# Reshaping a minibinder for a mycobacterial SnoaL-like protein

The starting design is a helical minibinder of 82 residues, set against a SnoaL-like domain-containing protein from an unclassified Mycobacterium.

Target sequence: MEPTQIARTYFDSWKRQDFDGLRAILADDVTFSGPMGTASGADDYVTQLAGFGQMLDDITIEKMLADDRDVLTWFNLHPKGGDPVPVVNWCHVEDGLAQRVRVVFDPRPLL

Starting binder: NSIPTRLVAMAIRYIARYRRDPGNPDYREAPRILREVQRLDRQISKLDPGDPEAKRLERRFYRLMFKLVYLINQVKMAQAAQ

The predicted pose of the binder on its target:
Amino acid sequence: MEPTQIARTYFDSWKRQDFDGLRAILADDVTFSGPMGTASGADDYVTQLAGFGQMLDDITIEKMLADDRDVLTWFNLHPKGGDPVPVVNWCHVEDGLAQRVRVVFDPRPLL
Amino acid sequence: NSIPTRLVAMAIRYIARYRRDPGNPDYREAPRILREVQRLDRQISKLDPGDPEAKRLERRFYRLMFKLVYLINQVKMAQAAQ
């Protein structure tokens, strides 16, 4: 699966709470890191996305840029009880699956 | 009104597994926040969904849930570094 297709499936599935759809595009040993936490392995990552997603009203994409193996998505978290937070997601793709996911944002408005 | 079930379960598992560390105040903060989240949930469940008090309590509830996620991950990272 191409990086842009992986990223669109990722955000669409997360927004819909379709965690089977999320799991399907992740390598078994995917890693995630960001300012609010880390995950190691697909089951761990899906569990954390599921929990974090329950605290959101919406997820909205502004821009997506990709090359052959990587996709960067500028999006907004819409947290329950707070103002939108801009985030950049960097997904690295290997063998048609998300292998490494990193996010960058200022977590202080959430805390 | 509902508590994010996956986050609560994750919090309980990490607090129960992790031994108290007197030198790390984050361990004491996470249990306190979990208790306050549970208290707020009970208060919110007694109110009508459109009640302005319920909305105010829900806002505090979600900010504490975000803080709890942050603290649990700080504990997780501290354990992995040992």

The binder meets the target with its first and third helices. On the first, Pro4, Arg6 and Leu7 rest against the target's Gln54, Ala50, Gly51 and Met55. On the third, Tyr62, Met65, Phe66 and Tyr70 cover a largely hydrophobic surface around the target's Met36 and Met55. Further along, the binder's Asn73 and Lys76 reach the target strand that holds Gly37 and Thr38.

All structures and binding changes here come from computation, not from the lab. Each round makes one replacement in the best design so far and is judged against that design.

## Round 1: valine in place of Ile3

The binder's Ile3, early in the first helix, has no lasting contact with the target. How should the valine variant rank against the starting design?

Prediction: Far above it, and Val3 is carried forward.

Valine only grazes the target's Gln54, while the binder's Met10 gains a contact with the target's Gly51. The shorter side chain may let the helix settle differently, though these small changes hardly explain so large a gain.

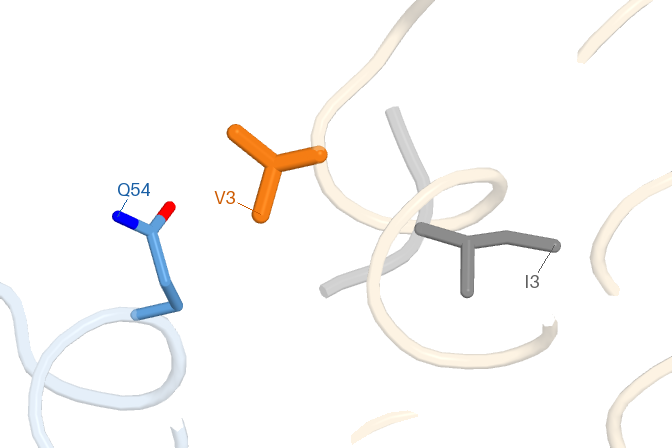
Valine in place of Ile3 beside the target's Gln54, with the old side chain gray, the new one orange and target residues blue. Throughout, dashed lines are the polar contacts of just the one model drawn; the text counts only contacts that most of the models share.

## Round 2: aspartate in place of Pro22

Pro22 lies in the loop after the binder's first helix, clear of the target. Would the aspartate variant bind better or worse?

Prediction: Much worse, so Pro22 stays.

Aspartate makes no target contact either, but the first helix shifts its hold. The binder's Pro4 picks up the target's Gln54, while Leu7 loses that residue and Met10 loses the target's Gly51. Proline restricts the backbone, so it may help position the helix from a distance.

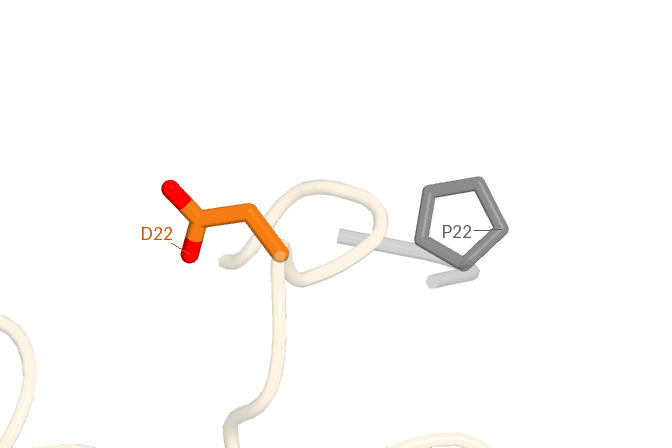
Aspartate in place of Pro22, with the old binder laid onto the new pose and no target residue close enough to draw.

## Round 3: isoleucine in place of Phe66

From the binder's third helix, Phe66 nestles among the target's Met36, Phe52, Met55, Pro79 and Leu110. Could isoleucine here boost affinity?

Prediction: No, it likely reduces binding sharply, and Phe66 is kept.

Isoleucine reaches only the target's Met55 and Leu110, and the binder's Lys76 loses its hydrogen bond to the backbone of the target's Thr38. Being hydrophobic is apparently not enough: this pocket seems to need the reach and breadth of a ring.

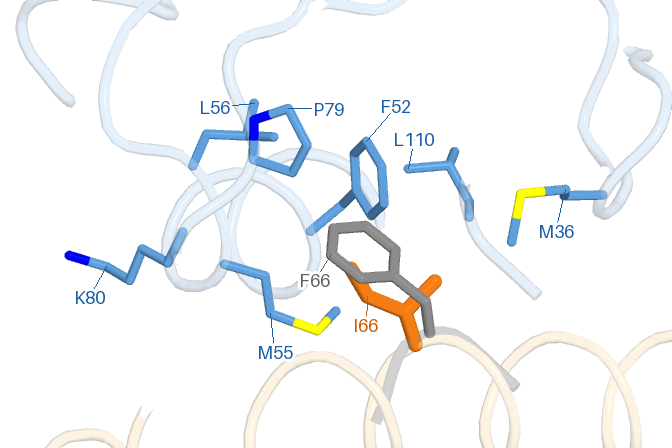
Isoleucine in place of Phe66, with target residues including Met36, Phe52, Met55, Pro79 and Leu110.

## Round 4: aspartate in place of Tyr62

The binder's Tyr62, a turn earlier on the same helix, leans on the target's Met55 and Lys80. Is aspartate a good idea or a bad one for binding?

Prediction: A bad idea; binding drops steeply, and Tyr62 remains.

The variant has no reliably modelled position on the target, so its contacts cannot be read. A negative charge might look attractive near a lysine, but aspartate probably cannot replace the broad surface that tyrosine lays over methionine.

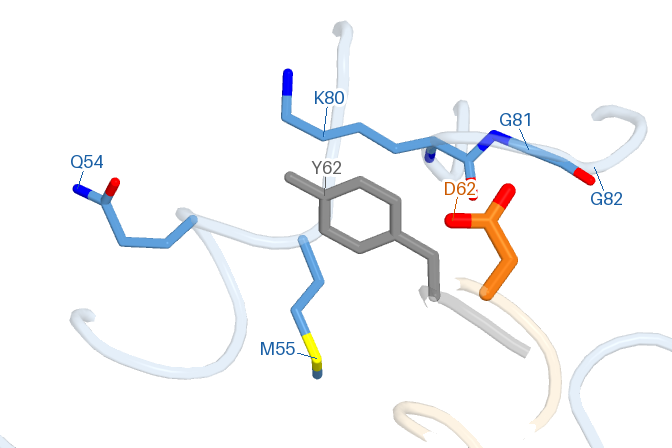
Aspartate in place of Tyr62, laid onto the earlier design's pose near the target's Met55 and Lys80.

## Round 5: alanine in place of Pro31

Pro31 sits within the binder's second helix and does not engage the target. Is alanine here affinity-enhancing, affinity-reducing or neutral?

Prediction: Affinity-enhancing, and Ala31 joins Val3 in the best design so far.

Alanine does not engage the target either, so contacts offer no explanation. Proline lacks the amide hydrogen that helical hydrogen bonding uses, whereas alanine favors helices, so a steadier fold is a plausible cause.

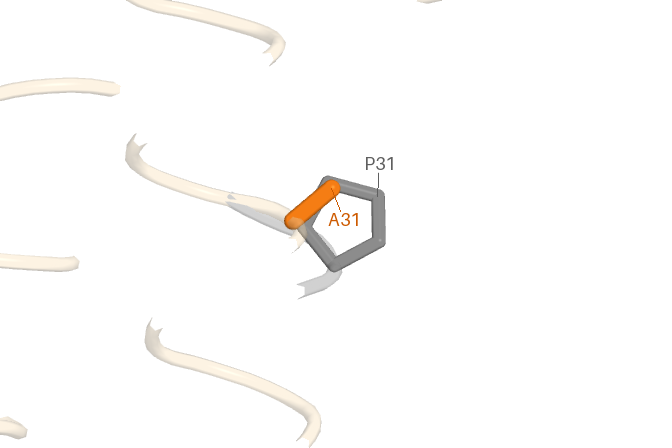
Alanine in place of Pro31, with no target residue near enough to be shown.

## Round 6: asparagine in place of Asp41

Asp41, also on the binder's second helix, is out of contact with the target. Does binding go down with asparagine?

Prediction: No, it stays level, and the replacement is not adopted.

Asparagine stays off the interface too. It keeps aspartate's shape while dropping the charge, which seems to matter little here.

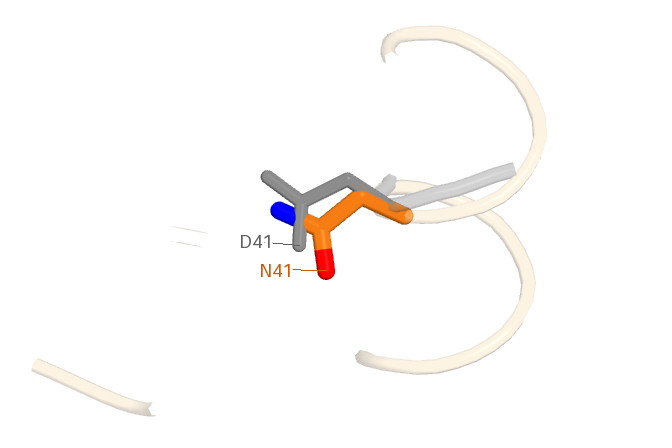
Asparagine in place of Asp41, with no target residue in drawing range.

## Round 7: lysine in place of Leu7

Leu7, on the binder's first helix, lies against the target's Gln54 and Met55. Where should the lysine variant rank against the best design so far?

Prediction: Below it, so Leu7 is retained.

Lysine still touches the target's Gln54 and forms a hydrogen bond to its backbone, but no longer meets Met55. A long, positively charged side chain may be awkward at this hydrophobic edge, with the target's Lys80 nearby.

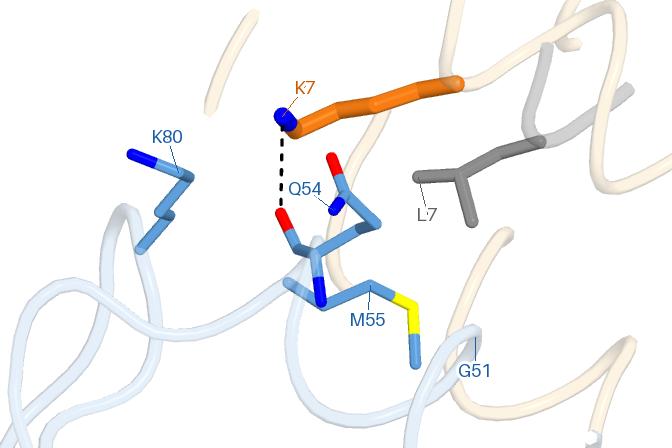
Lysine in place of Leu7, beside the target's Gly51, Gln54, Met55 and Lys80.

## Round 8: alanine in place of Arg32

The binder's Arg32, in the second helix, holds no steady contact with the target. Would the alanine variant bind more tightly or more weakly?

Prediction: Neither; it is about the same, and Arg32 stays.

No contact appears. The same amino acid helps at neighboring position 31, which suggests that the benefit there comes from removing proline.

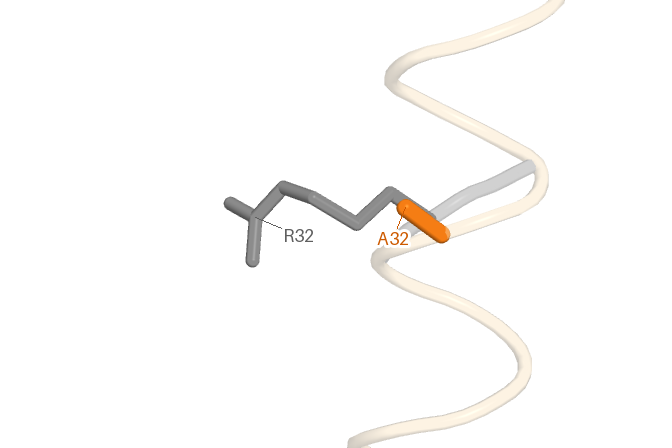
Alanine in place of Arg32, with no target residue close enough to appear.

## Round 9: tryptophan in place of Phe66

The binder's Phe66 occupies the pocket lined by the target's Met36, Phe52, Met55, Pro79 and Leu110. Could tryptophan strengthen binding?

Prediction: No, binding likely stays level, and phenylalanine keeps its place.

Tryptophan trades the target's Phe52 for Leu56 and hydrogen-bonds to the backbone of Met55. The binder's Lys67 and Tyr70 gain contacts with the target's Leu111 and Pro107, respectively. Meanwhile the binder's Val69 loses the target's Met55, and Asn73 moves its hydrogen bond from the backbone of the target's Thr38 to that of Gly34. The pocket seems to accept a larger ring, with gains and losses roughly cancelling.

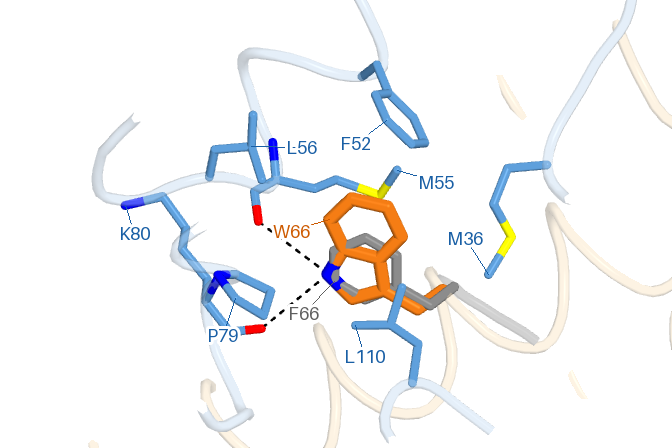
Tryptophan in place of Phe66, with target residues including Met36, Phe52, Met55, Leu56, Pro79 and Leu110.

## Round 10: tyrosine in place of Lys67

Lys67, on the binder's third helix, just brushes the target's Leu111. Is tyrosine a good move or a bad one?

Prediction: Neither, really. Binding holds steady, and Lys67 remains.

The ring does settle against the target's Leu111. That residue ends the chain shown and may be too exposed for extra packing to add much.

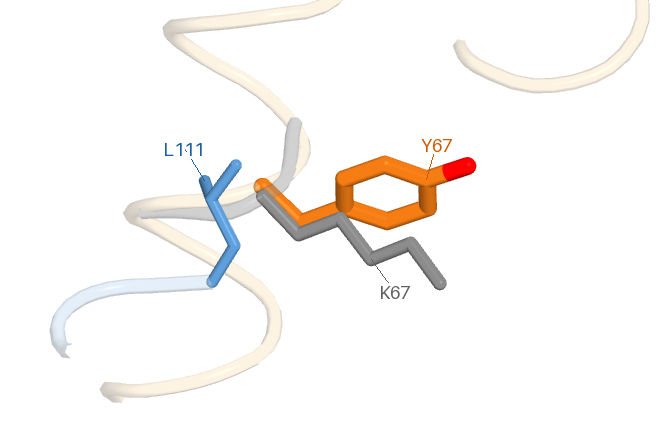
Tyrosine in place of Lys67, next to the target's Leu111.

## Round 11: methionine in place of Val69

The binder's Val69 touches both Met36 and Met55 of the target. Does methionine count as affinity-enhancing, affinity-reducing or neutral?

Prediction: Affinity-neutral, so Val69 is kept.

Methionine holds the target's Met55, but both it and the binder's Asn73 lose the target's Met36. On the first helix, Tyr14 now packs against and hydrogen-bonds to the target's Gln48, and Arg17 forms a salt bridge with the target's Asp44. Contact appears to be redistributed without net benefit.

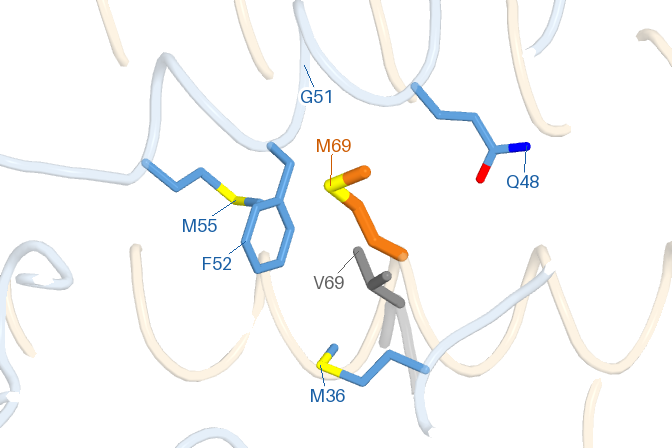
Methionine in place of Val69, among the target's Met36, Gln48, Gly51, Phe52 and Met55.

## Round 12: arginine in place of Lys76

Late in the binder's third helix, Lys76 donates a hydrogen bond to the backbone of the target's Thr38. Does arginine make binding fall?

Prediction: No, it stays about level, and Lys76 is retained.

Arginine keeps that bond and adds a salt bridge to the target's Asp44, while the binder's Leu7 gains the target's Gly51. Surface salt bridges compete with water, which may be why this one brings no clear gain.

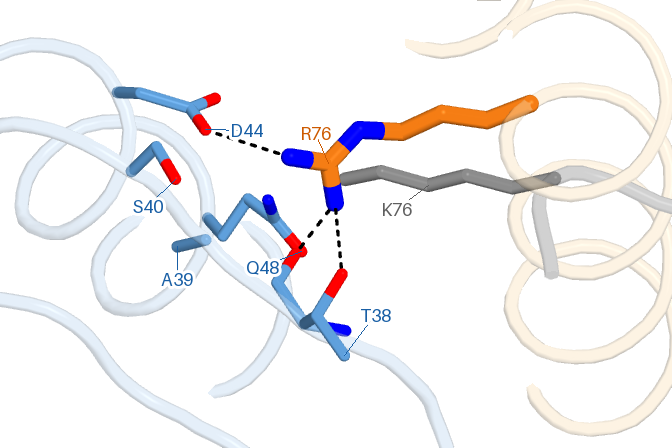
Arginine in place of Lys76, near target residues including Thr38 and Asp44.

## Round 13: aspartate in place of Asn73

The binder's Asn73 rests on the target's Met36 and Gly37 and hydrogen-bonds to the backbone of Thr38. How should the aspartate variant rank?

Prediction: Level with the best design so far, which keeps Asn73.

Aspartate preserves these contacts and adds a hydrogen bond to the side chain of the target's Thr38. Its similar size probably maintains the fit, while the cost of partly burying a charge may offset the new bond.

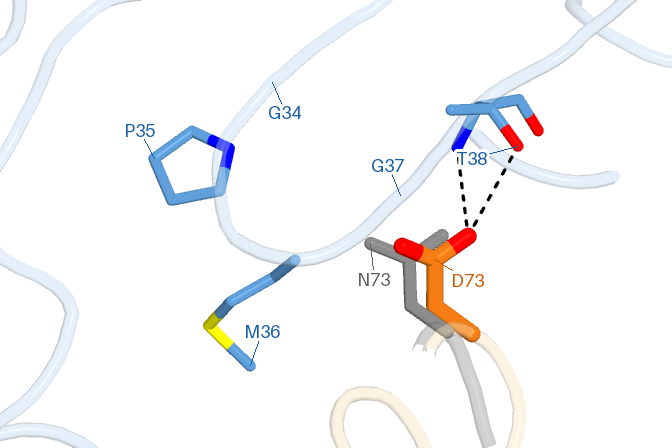
Aspartate in place of Asn73, along the target's Gly34 to Thr38.

## Round 14: serine in place of Leu7

The binder's Leu7 contacts the target's Gln54 and Met55. With serine there, is binding better or worse?

Prediction: Neither; it is much the same, and Leu7 stays.

Serine gives up that packing but bonds to the target's Gln54 through its own backbone. The binder's Tyr14 and Arg17 engage the target's Gln48 and Asp44 as in round 11, while Val69 loses the target's Met55. Serine and lysine both lose Met55, so that loss alone cannot explain lysine's result. A small, neutral residue may leave room for compensating contacts that a long, charged one does not.

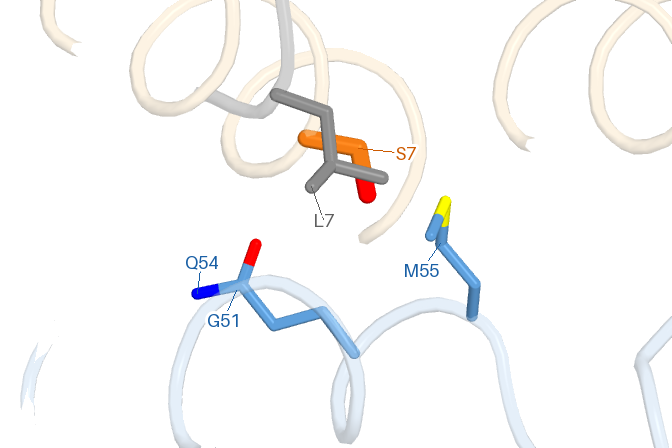
Serine in place of Leu7, beside the target's Gly51, Gln54 and Met55.

## Round 15: glutamine in place of Tyr62

The ring of the binder's Tyr62 lies against the target's Met55 and Lys80. Could glutamine raise affinity?

Prediction: No, it likely lowers binding a great deal, so Tyr62 is kept.

As with aspartate, no trustworthy bound arrangement emerges. Glutamine is uncharged, so the shared problem is probably the missing aromatic surface.

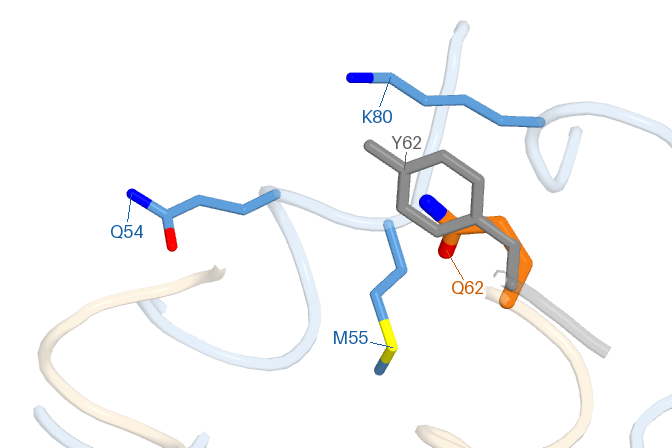
Glutamine in place of Tyr62, with the target's Gln54, Met55 and Lys80.

## Round 16: alanine in place of Phe66

The binder's Phe66 spans the target's Met36, Phe52, Met55, Pro79 and Leu110. Is alanine a good idea or a bad one?

Prediction: A bad idea; binding falls heavily, and Phe66 remains.

The variant cannot be placed on the target with confidence. A methyl group would leave the pocket mostly empty, which fits the pattern that both aromatic residues serve here and both smaller ones fall far short.

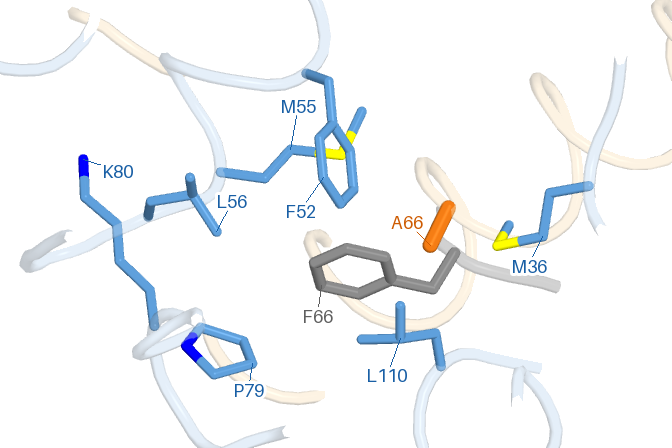
Alanine in place of Phe66, with target residues including Met36, Phe52, Met55, Pro79 and Leu110.

## Round 17: tryptophan in place of Asn73

The binder's Asn73 sits over the target's Met36 and Gly37, bonded to the backbone of Thr38. Is tryptophan affinity-enhancing, affinity-reducing or neutral?

Prediction: Strongly affinity-reducing, so Asn73 stays.

Tryptophan packs against the target's Met36, Gly37 and Thr38, and the binder's Leu7 gains the target's Gly51, but the hydrogen bond from position 73 disappears. Given the aspartate result, this strand seems to suit a compact polar partner better than a bulky ring.

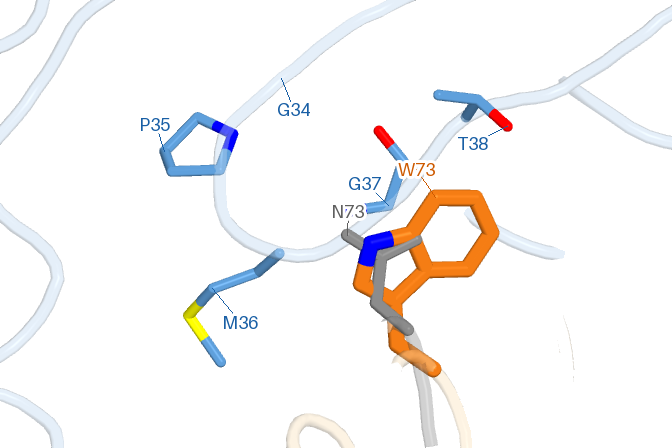
Tryptophan in place of Asn73, along the target's Gly34 to Thr38.

## Round 18: arginine in place of Tyr27

Tyr27, in the binder's second helix, has no regular contact with the target. Does binding decline with arginine?

Prediction: No, it stays level, and the replacement is set aside.

Arginine also remains off the interface. The binder's Phe66 picks up the target's Leu56, and Tyr70 the target's Pro107, apparently to little effect.

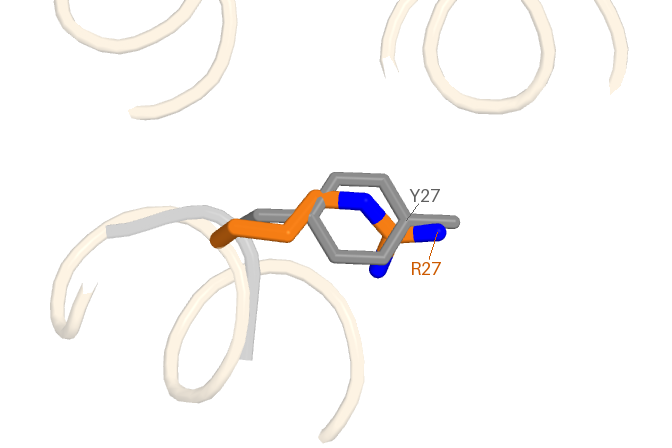
Arginine in place of Tyr27, with no target residue near enough to draw.

## The design with Val3 and Ala31

The best design overall comes from round 5, with valine in place of Ile3 and alanine in place of Pro31. It is predicted to bind far better than the starting design, with a confidently modelled interface, although neither new side chain makes substantial target contact.

Final binder: NSVPTRLVAMAIRYIARYRRDPGNPDYREAARILREVQRLDRQISKLDPGDPEAKRLERRFYRLMFKLVYLINQVKMAQAAQ

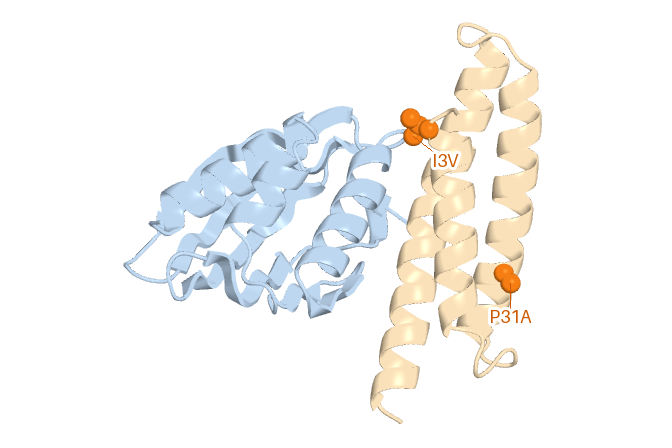
The whole final complex, with the target pale blue, the binder pale orange and the side chains that differ from the start as orange spheres.

## What this target wants from a binder

The predictions favor a helix that lays aromatic side chains over the target's hydrophobic patch. Binder position 66 needs a large ring, phenylalanine or tryptophan, in the pocket around the target's Met36, Met55, Pro79 and Leu110. Position 62 favors tyrosine against the target's Met55 and Lys80. The binder's Met65, Val69 and Tyr70 complete this surface, though of these only Val69 is varied.

Along the target's strand, the predictions favor hydrogen bonds to the backbone of Thr38, from a compact asparagine or aspartate at binder position 73 and a lysine or arginine at 76. On the first helix, they prefer valine to isoleucine at position 3 and accept leucine or serine at 7. Away from the interface, they favor proline in the loop at 22 and alanine within the helix at 31.

They argue against shrinking position 66, putting aspartate or glutamine at 62, crowding 73 with tryptophan, or placing lysine at 7. Extra contacts at the rim, as at positions 67 and 76, bring no clear predicted gain.